# Side-chain replacements in a minibinder against peptide deformylase

The starting design was a helical minibinder of 94 residues, rich in glutamate, arginine and lysine, and it had no well-defined modelled position on its target. That target was peptide deformylase, the enzyme that removes the formyl group from the N terminus of newly made bacterial proteins.

Target sequence: MAIRNIRKIGDDVLRKKCKEITEITPRDLVLIKDMAETMYAADGVGLAAPQVGILKRLFVIDIRDEEGLMVFINPEILETSGSQIDDEGCLSVPGESCEVERPNYVKVRAFNEKGEQFILEAEGLLARAVLHENDHLNGVLYVDYRK

Starting binder sequence: GEEDEEEEEERKRLRKEIREYLREVFRLLRELKENAEDDEDRKELARRIRKALKEIQKEFFPRFRKSHLSLGILIILLEALRFLREIVIEELEQ

Co-folded model of the target and the binder:
Amino acid sequence: MAIRNIRKIGDDVLRKKCKEITEITPRDLVLIKDMAETMYAADGVGLAAPQVGILKRLFVIDIRDEEGLMVFINPEILETSGSQIDDEGCLSVPGESCEVERPNYVKVRAFNEKGEQFILEAEGLLARAVLHENDHLNGVLYVDYRK
Amino acid sequence: GEEDEEEEEERKRLRKEIREYLREVFRLLRELKENAEDDEDRKELARRIRKALKEIQKEFFPRFRKSHLSLGILIILLEALRFLREIVIEELEQ
């Protein structure tokens, strides 16, 4: 397991669309572990693969609640509703934050690192984290909502 | 200087401790909620504590803010978590 280099705003990799993972390989499992370690070392609540230079539809989240680390492979946003406004920051945009309006609720389908499908219904901070990380997979950064 | 580095190391240590307490109290609270099936007073207490935990969680993570929390604020957050932990443990032991 290794700490990976977090790519910063200005790096073209953060603007590219990620590709689906068709089969979870041992290399993908190493990547997932490295991403989690990188997220924890930076005191983050989430990290998406393009932030470490890998264009795969994969992100990890841990808001330090009772569920612990969650792994999202090939996530699909099924439903959103409601609204919340709160500050956002990003490990790829150090030293900045701004208020971002997002749905308060999200329903997302994904696969975990064992290849098992799951559906998560989330609200508040967890919903914001899911939507924030999912944006990375499509080359969208939170600063795009600024102004 | 050296004082800035010392303060930063103490902040990192407090932040690690707060993360561990957050996870632990959330885990204990889940246990309390599961043990409260027919007890409305315990259910209400669990809901109130969960709300307090979420507020501490939101304040603690600078994930959507750029600045470091002061040592004073970190100490206050840690004390709040220790207090909530004691409440949940007392309820579980009844």

All structures and binding outcomes described here were predicted by computation, and none was measured.

## Design 1: F64W

Replacing F64 in the binder's second helix with tryptophan gave a poorer predicted binder than the start. Neither version could be placed reliably on the target, so no contact explained the cost of the larger ring. The starting design remained the running best.

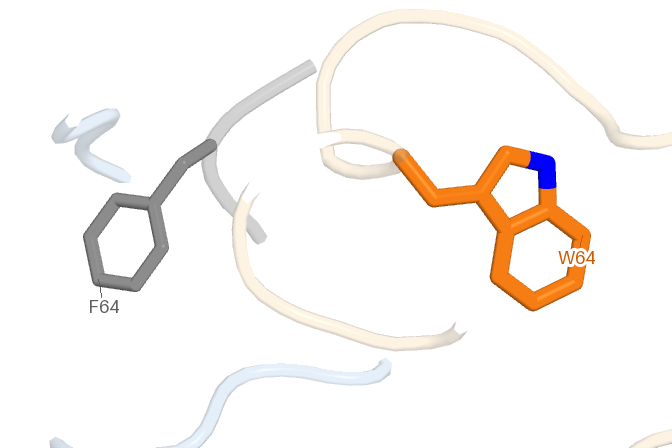
F64W, with the old binder laid onto the new pose and no target residue near enough to draw; close-ups show the old side chain in gray, the new one in orange and target residues in blue. The close-ups each come from a single predicted structure, whose polar contacts are dashed; a bond that most other predictions lack is treated as absent in the text.

## Design 2: R50L

With R50L, also in the second helix, predicted binding was weaker. Leucine removed a positive charge, which may have mattered against a target rich in acidic residues, but the pose was uncertain both before and after. Arginine was kept.

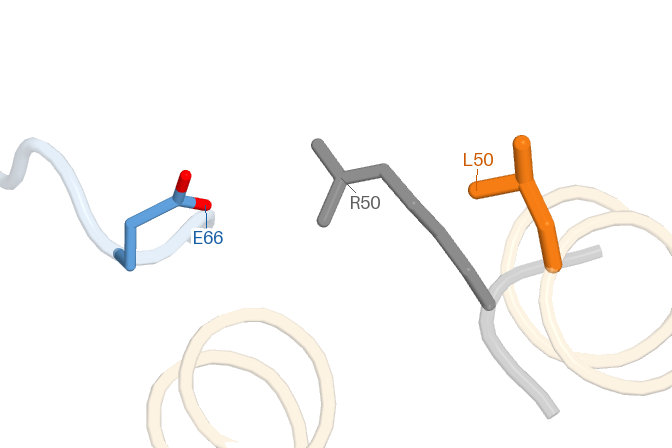
R50L in the binder, beside target E66.

## Design 3: R23N

The first-helix replacement R23N left predicted affinity about the same. This variant did adopt a defined pose, in which binder N23 rested against target R64 and hydrogen-bonded to the backbone of target D65. Those contacts brought no clear advantage over the start, and the replacement was not carried forward.

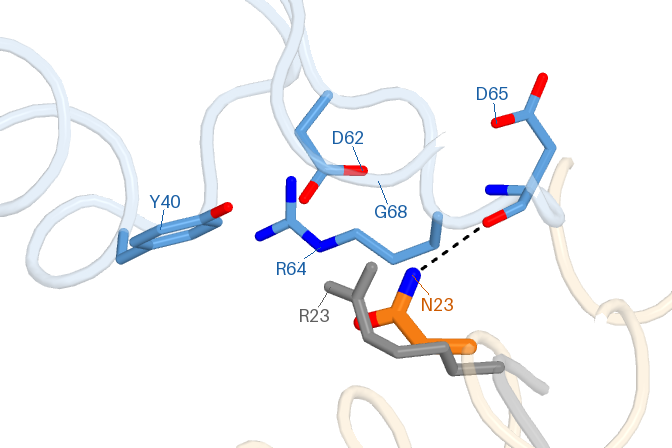
R23N with target Y40, D62, R64, D65 and G68.

## Design 4: F26E

F26E, in the first helix, was predicted to weaken binding. It exchanged an aromatic ring for a carboxylate, losing nonpolar surface and adding negative charge at once. Without a dependable pose for either design, the two effects could not be separated, and the start stayed the running best.

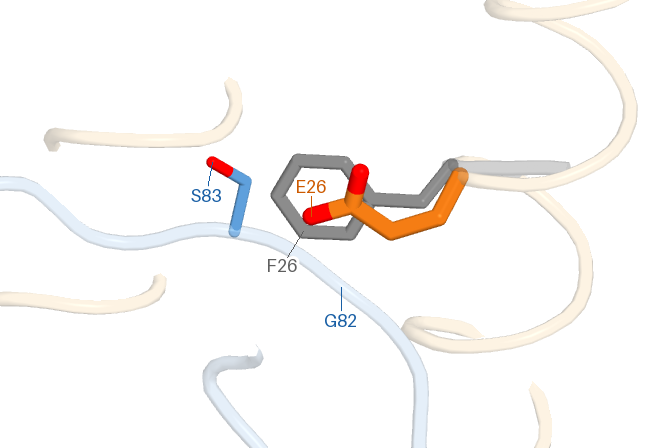
F26E with target G82 and S83, the old binder laid onto the new pose.

## Design 5: F26L

Predicted affinity also decreased with F26L. The placement was again too uncertain to supply contacts. Because leucine is uncharged and hydrophobic, however, the result suggested that nonpolar character alone was insufficient here, and that the size or flat face of phenylalanine mattered. Binder F26 was retained.

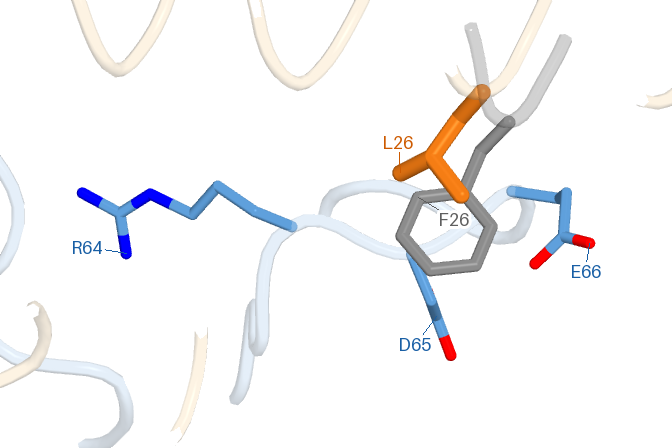
F26L near target R64, D65 and E66.

## Design 6: R65H

R65H, in the second helix, made no appreciable difference to predicted binding. With the shorter, largely neutral histidine in place of arginine, the binder still lacked a settled position, and the starting sequence went forward unchanged.

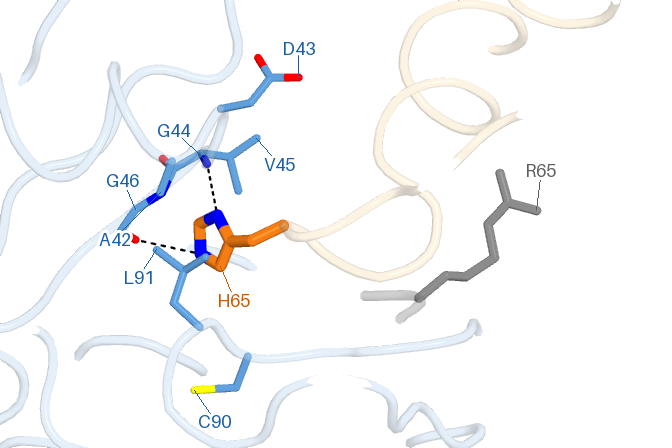
R65H with target residues including D43, V45, C90 and L91, the old binder superimposed on the new pose.

## Design 7: R19M

R19M, in the first helix, produced a better predicted binder. Where the start had no reliable placement, this design took up a defined one, with binder M19 lying against target loop residues D43 and R64.

An arginine here could in principle have paired with target D43, but it would also have brought a positive charge close to target R64. Methionine, flexible and neutral, plausibly fitted against both without that repulsion. This design became the running best.

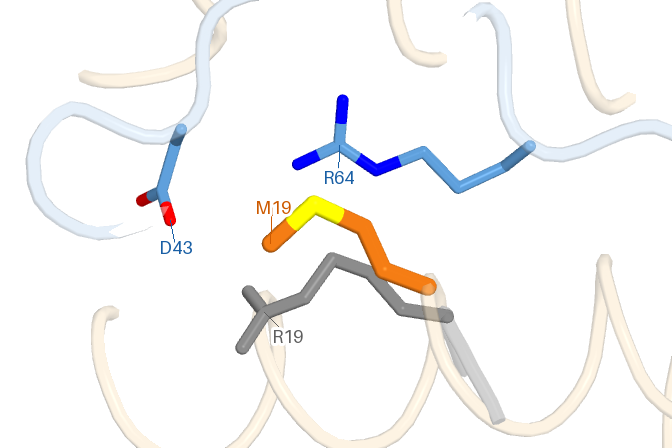
R19M beside target D43 and R64.

## Design 8: P62R

Predicted binding was far stronger when P62R was added in the second helix. Binder P62 had only grazed target D87 and E88. Arginine formed salt bridges with D86 and D87 on this acidic target strand and also packed against D87.

Two effects probably combined: the new side chain supplied a complementary charge, and the helix lost a proline, which cannot donate a backbone hydrogen bond. The gain came despite losses nearby, since binder R63 gave up a backbone hydrogen bond with target G89, and binder F64 no longer packed against target V45 and E88. The running best now carried R19M/P62R.

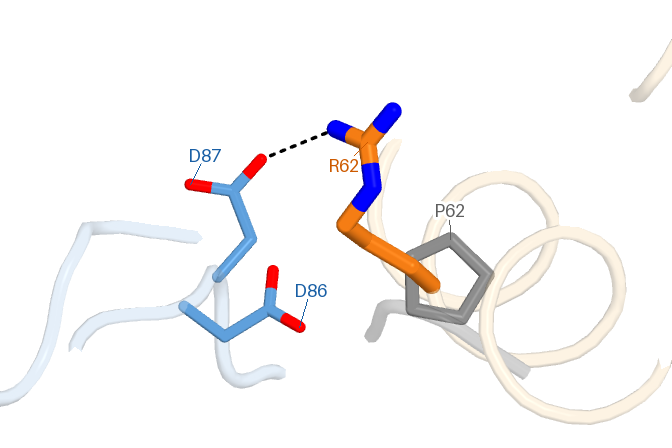
P62R with target D86 and D87.

## Design 9: R65A

R65A was predicted neither to stabilize nor to destabilize the complex appreciably. Binder R65 had rested on target G89, whereas alanine only brushed G89, E96 and S97. Meanwhile binder F61 gained packing against target L125, perhaps in compensation. Together with the earlier histidine result, this suggested that little depended on arginine at binder position 65. The running best was unchanged.

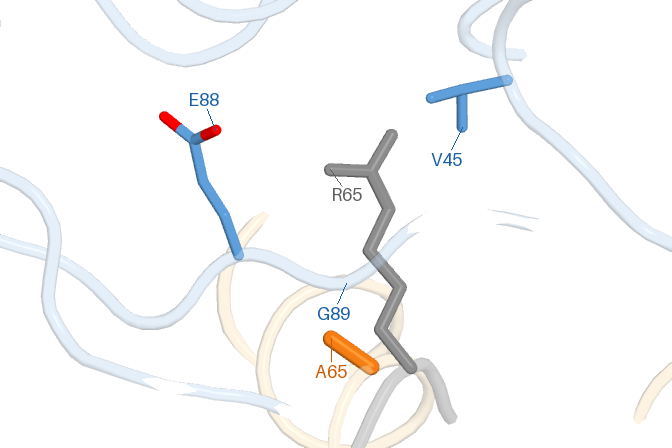
R65A with target V45, E88 and G89.

## Design 10: R23Q

Predicted affinity held roughly level with R23Q. Binder R23 had occupied a mixed environment, forming a salt bridge with target D62 while lying against the like-charged target R64. Glutamine gave up both the attraction and the repulsion, and its backbone hydrogen-bonded to that of target R64.

These changes may have approximately cancelled, a reading consistent with the similar outcome for asparagine. R23 stayed in the binder.

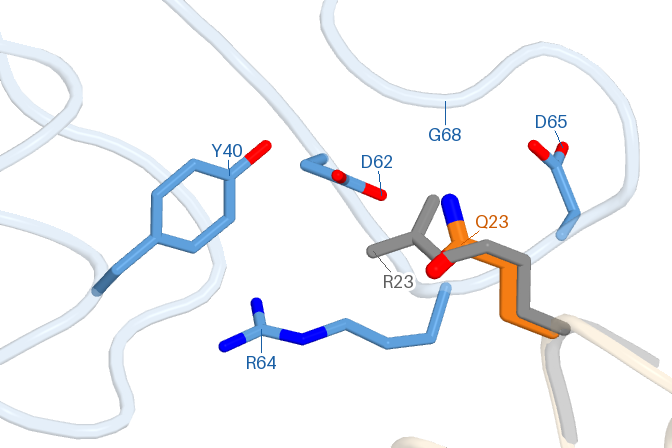
R23Q among target Y40, D62, R64, D65 and G68.

## Design 11: M19P/L22V

The paired first-helix replacements M19P/L22V were predicted to destabilize the complex severely. Binder M19 had packed against target D43 and R64, and binder L22 against the same R64. Afterward, the binder could no longer be positioned with confidence.

Proline may have distorted the helix, while valine, shorter than leucine and less suited to helices, may have withdrawn packing from the target arginine. Since the replacements came together, the loss could not be assigned to either. Both were discarded.

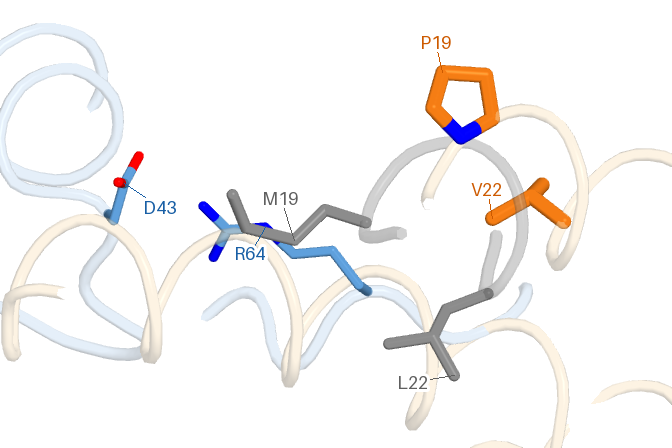
M19P/L22V with target D43 and R64, the variant laid onto the earlier design's pose.

## Design 12: Y21L/D38G

With Y21L in the first helix and D38G in a binder loop, predicted affinity increased. Neither position made a persistent contact with the target before or after, so the contacts did not explain the result.

Leucine might have improved the binder's internal packing, and glycine might have eased a turn or helped by removing negative charge. Neither was tested alone. Both joined R19M/P62R in the running best.

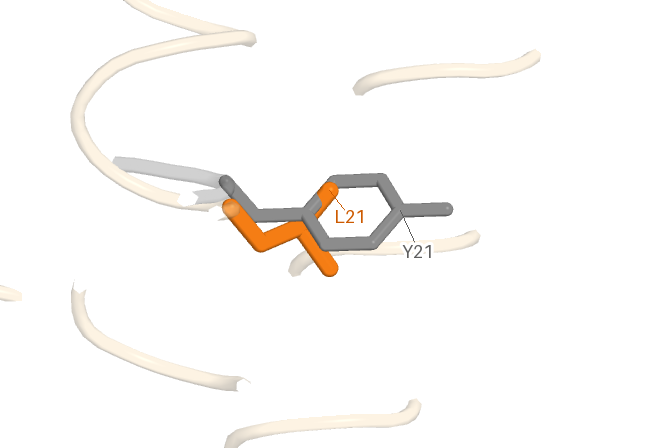
Y21L, with no target residue close enough to be drawn.

## Design 13: Q57I

Q57I, in the second helix, gave a far poorer predicted binder. Binder Q57 had hydrogen-bonded to the backbone of target I63 while packing against target L125. With isoleucine, the defined pose was lost.

Isoleucine offers nonpolar surface to a neighbor such as leucine, but its side chain cannot form a hydrogen bond. The glutamine amide therefore probably helped fix the helix against the target loop, although the branched shape of isoleucine may also have fitted badly. Glutamine was kept.

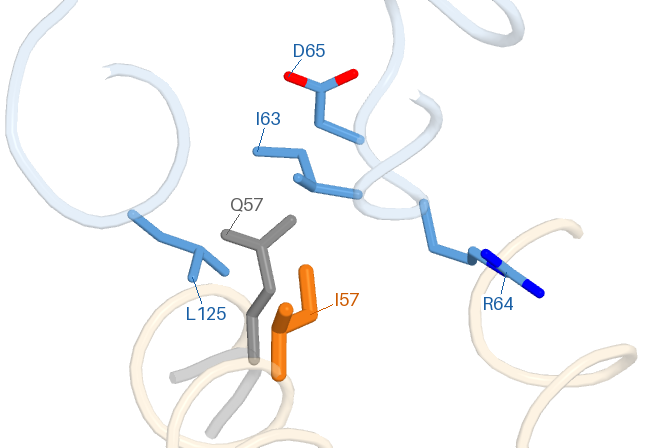
Q57I with target I63, R64, D65 and L125.

## Design 14: F26E

F26E, this time made in the running best carrying R19M/Y21L/D38G/P62R, was predicted to weaken binding greatly. The ring of binder F26 had lain against target D65 and E66, and the glutamate variant had no trustworthy placement.

A carboxylate would probably have been repelled by these acidic neighbors. Charge was unlikely to be the whole explanation, because neutral leucine had also fared poorly in the starting design. Loss of the ring's broad packing surface would account for both results, and phenylalanine again stayed.

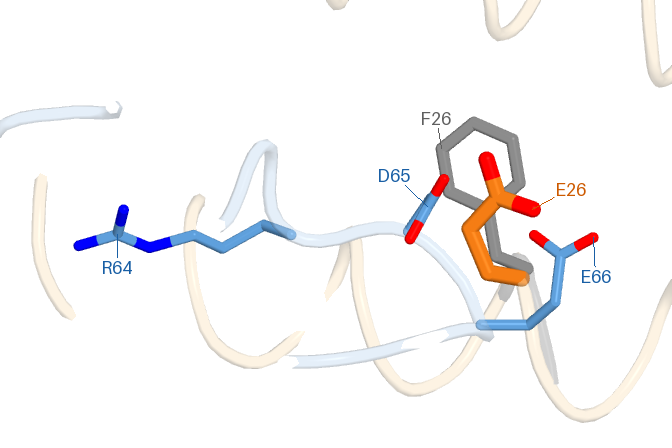
F26E with target R64, D65 and E66, the variant superimposed on the earlier design's pose.

## Design 15: R30Y

Predicted binding was weaker with R30Y, one helical turn beyond binder F26. Binder R30 had packed against target E66 and formed a salt bridge with target E67, while tyrosine made only glancing contact with E66.

An aromatic ring thus did not suit every position along this acidic loop. Here the reach and positive charge of arginine appeared to matter, and the replacement was dropped.

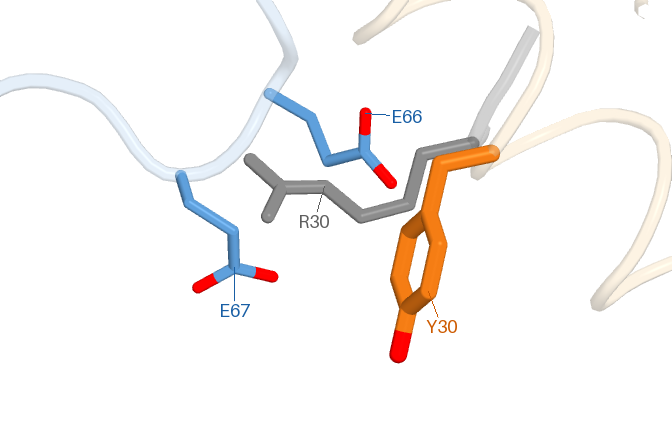
R30Y beside target E66 and E67.

## Design 16: F64L

F64L, in the second helix, was predicted to strengthen binding. Direct contact was marginal in both designs: binder F64 had skimmed target G89, and binder L64 lightly touched target D43. Elsewhere, binder R23 gained a backbone-to-backbone hydrogen bond with target R64.

The smaller side chain may have allowed the binder to settle more favorably, an inference that also fitted the poorer result with bulky tryptophan in the starting design. The replacement was carried forward.

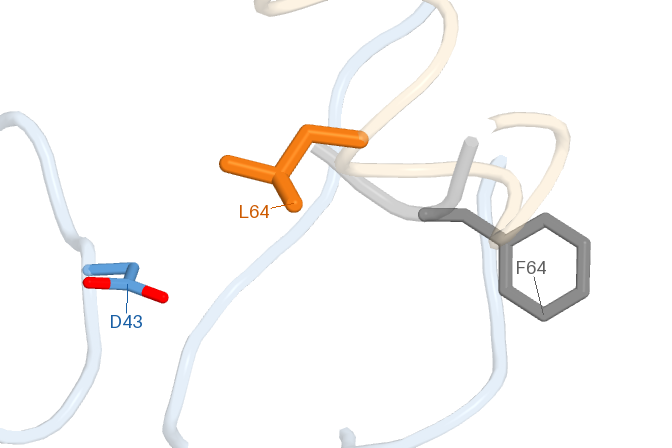
F64L with target D43, the old binder laid onto the new pose.

## The final design

The best design overall was design 16, which carried R19M/Y21L/D38G/P62R/F64L. It was a far better predicted binder than the start, and its interface was modelled with confidence.

Final binder sequence: GEEDEEEEEERKRLRKEIMELLREVFRLLRELKENAEGDEDRKELARRIRKALKEIQKEFFRRLRKSHLSLGILIILLEALRFLREIVIEELEQ

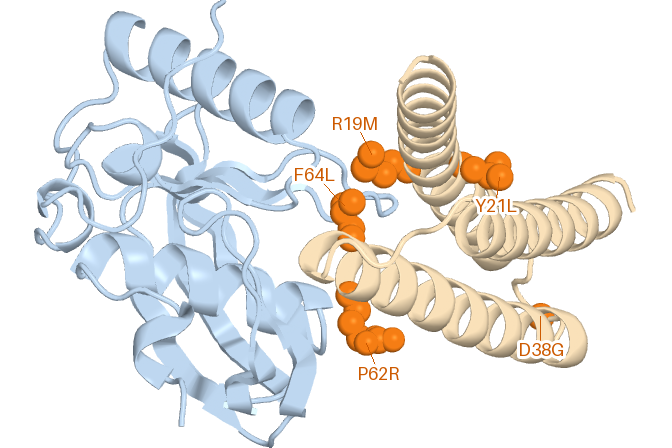
The whole final complex, with the target in pale blue, the binder in pale orange and side chains that differ from the start as orange spheres.

## What the predictions favored against this target

The predictions favored long, positively charged side chains opposite the target's acidic residues. In the final model, binder R15 formed a salt bridge with target D43, binder R23 with target D62, binder R30 with target E67, and binder R50 with target E66. Binder R62 and K66 both paired with target D87. The replacements supported arginine most clearly at binder positions 62 and 30, and less directly at 50, while R15 and K66 were never varied.

Around target R64, the predictions favored neutral packing, supplied by binder M19 and L22. They also favored an aromatic ring at binder position 26, against target D65 and E66, and a hydrogen-bonding glutamine at 57, reaching the backbone of target I63. Binder F61, also never varied, added nonpolar contact with target V45. Leucine was preferred to larger aromatic residues at binder position 64, whereas positions 23 and 65 tolerated the replacements tried.

The changes to avoid, on these predictions, were glutamate or leucine at binder position 26, a nonpolar branched residue at 57, and loss of positive charge at 30 or 50. Proline within the contacting helices also appeared unfavorable, although at position 19 it was tested only together with L22V.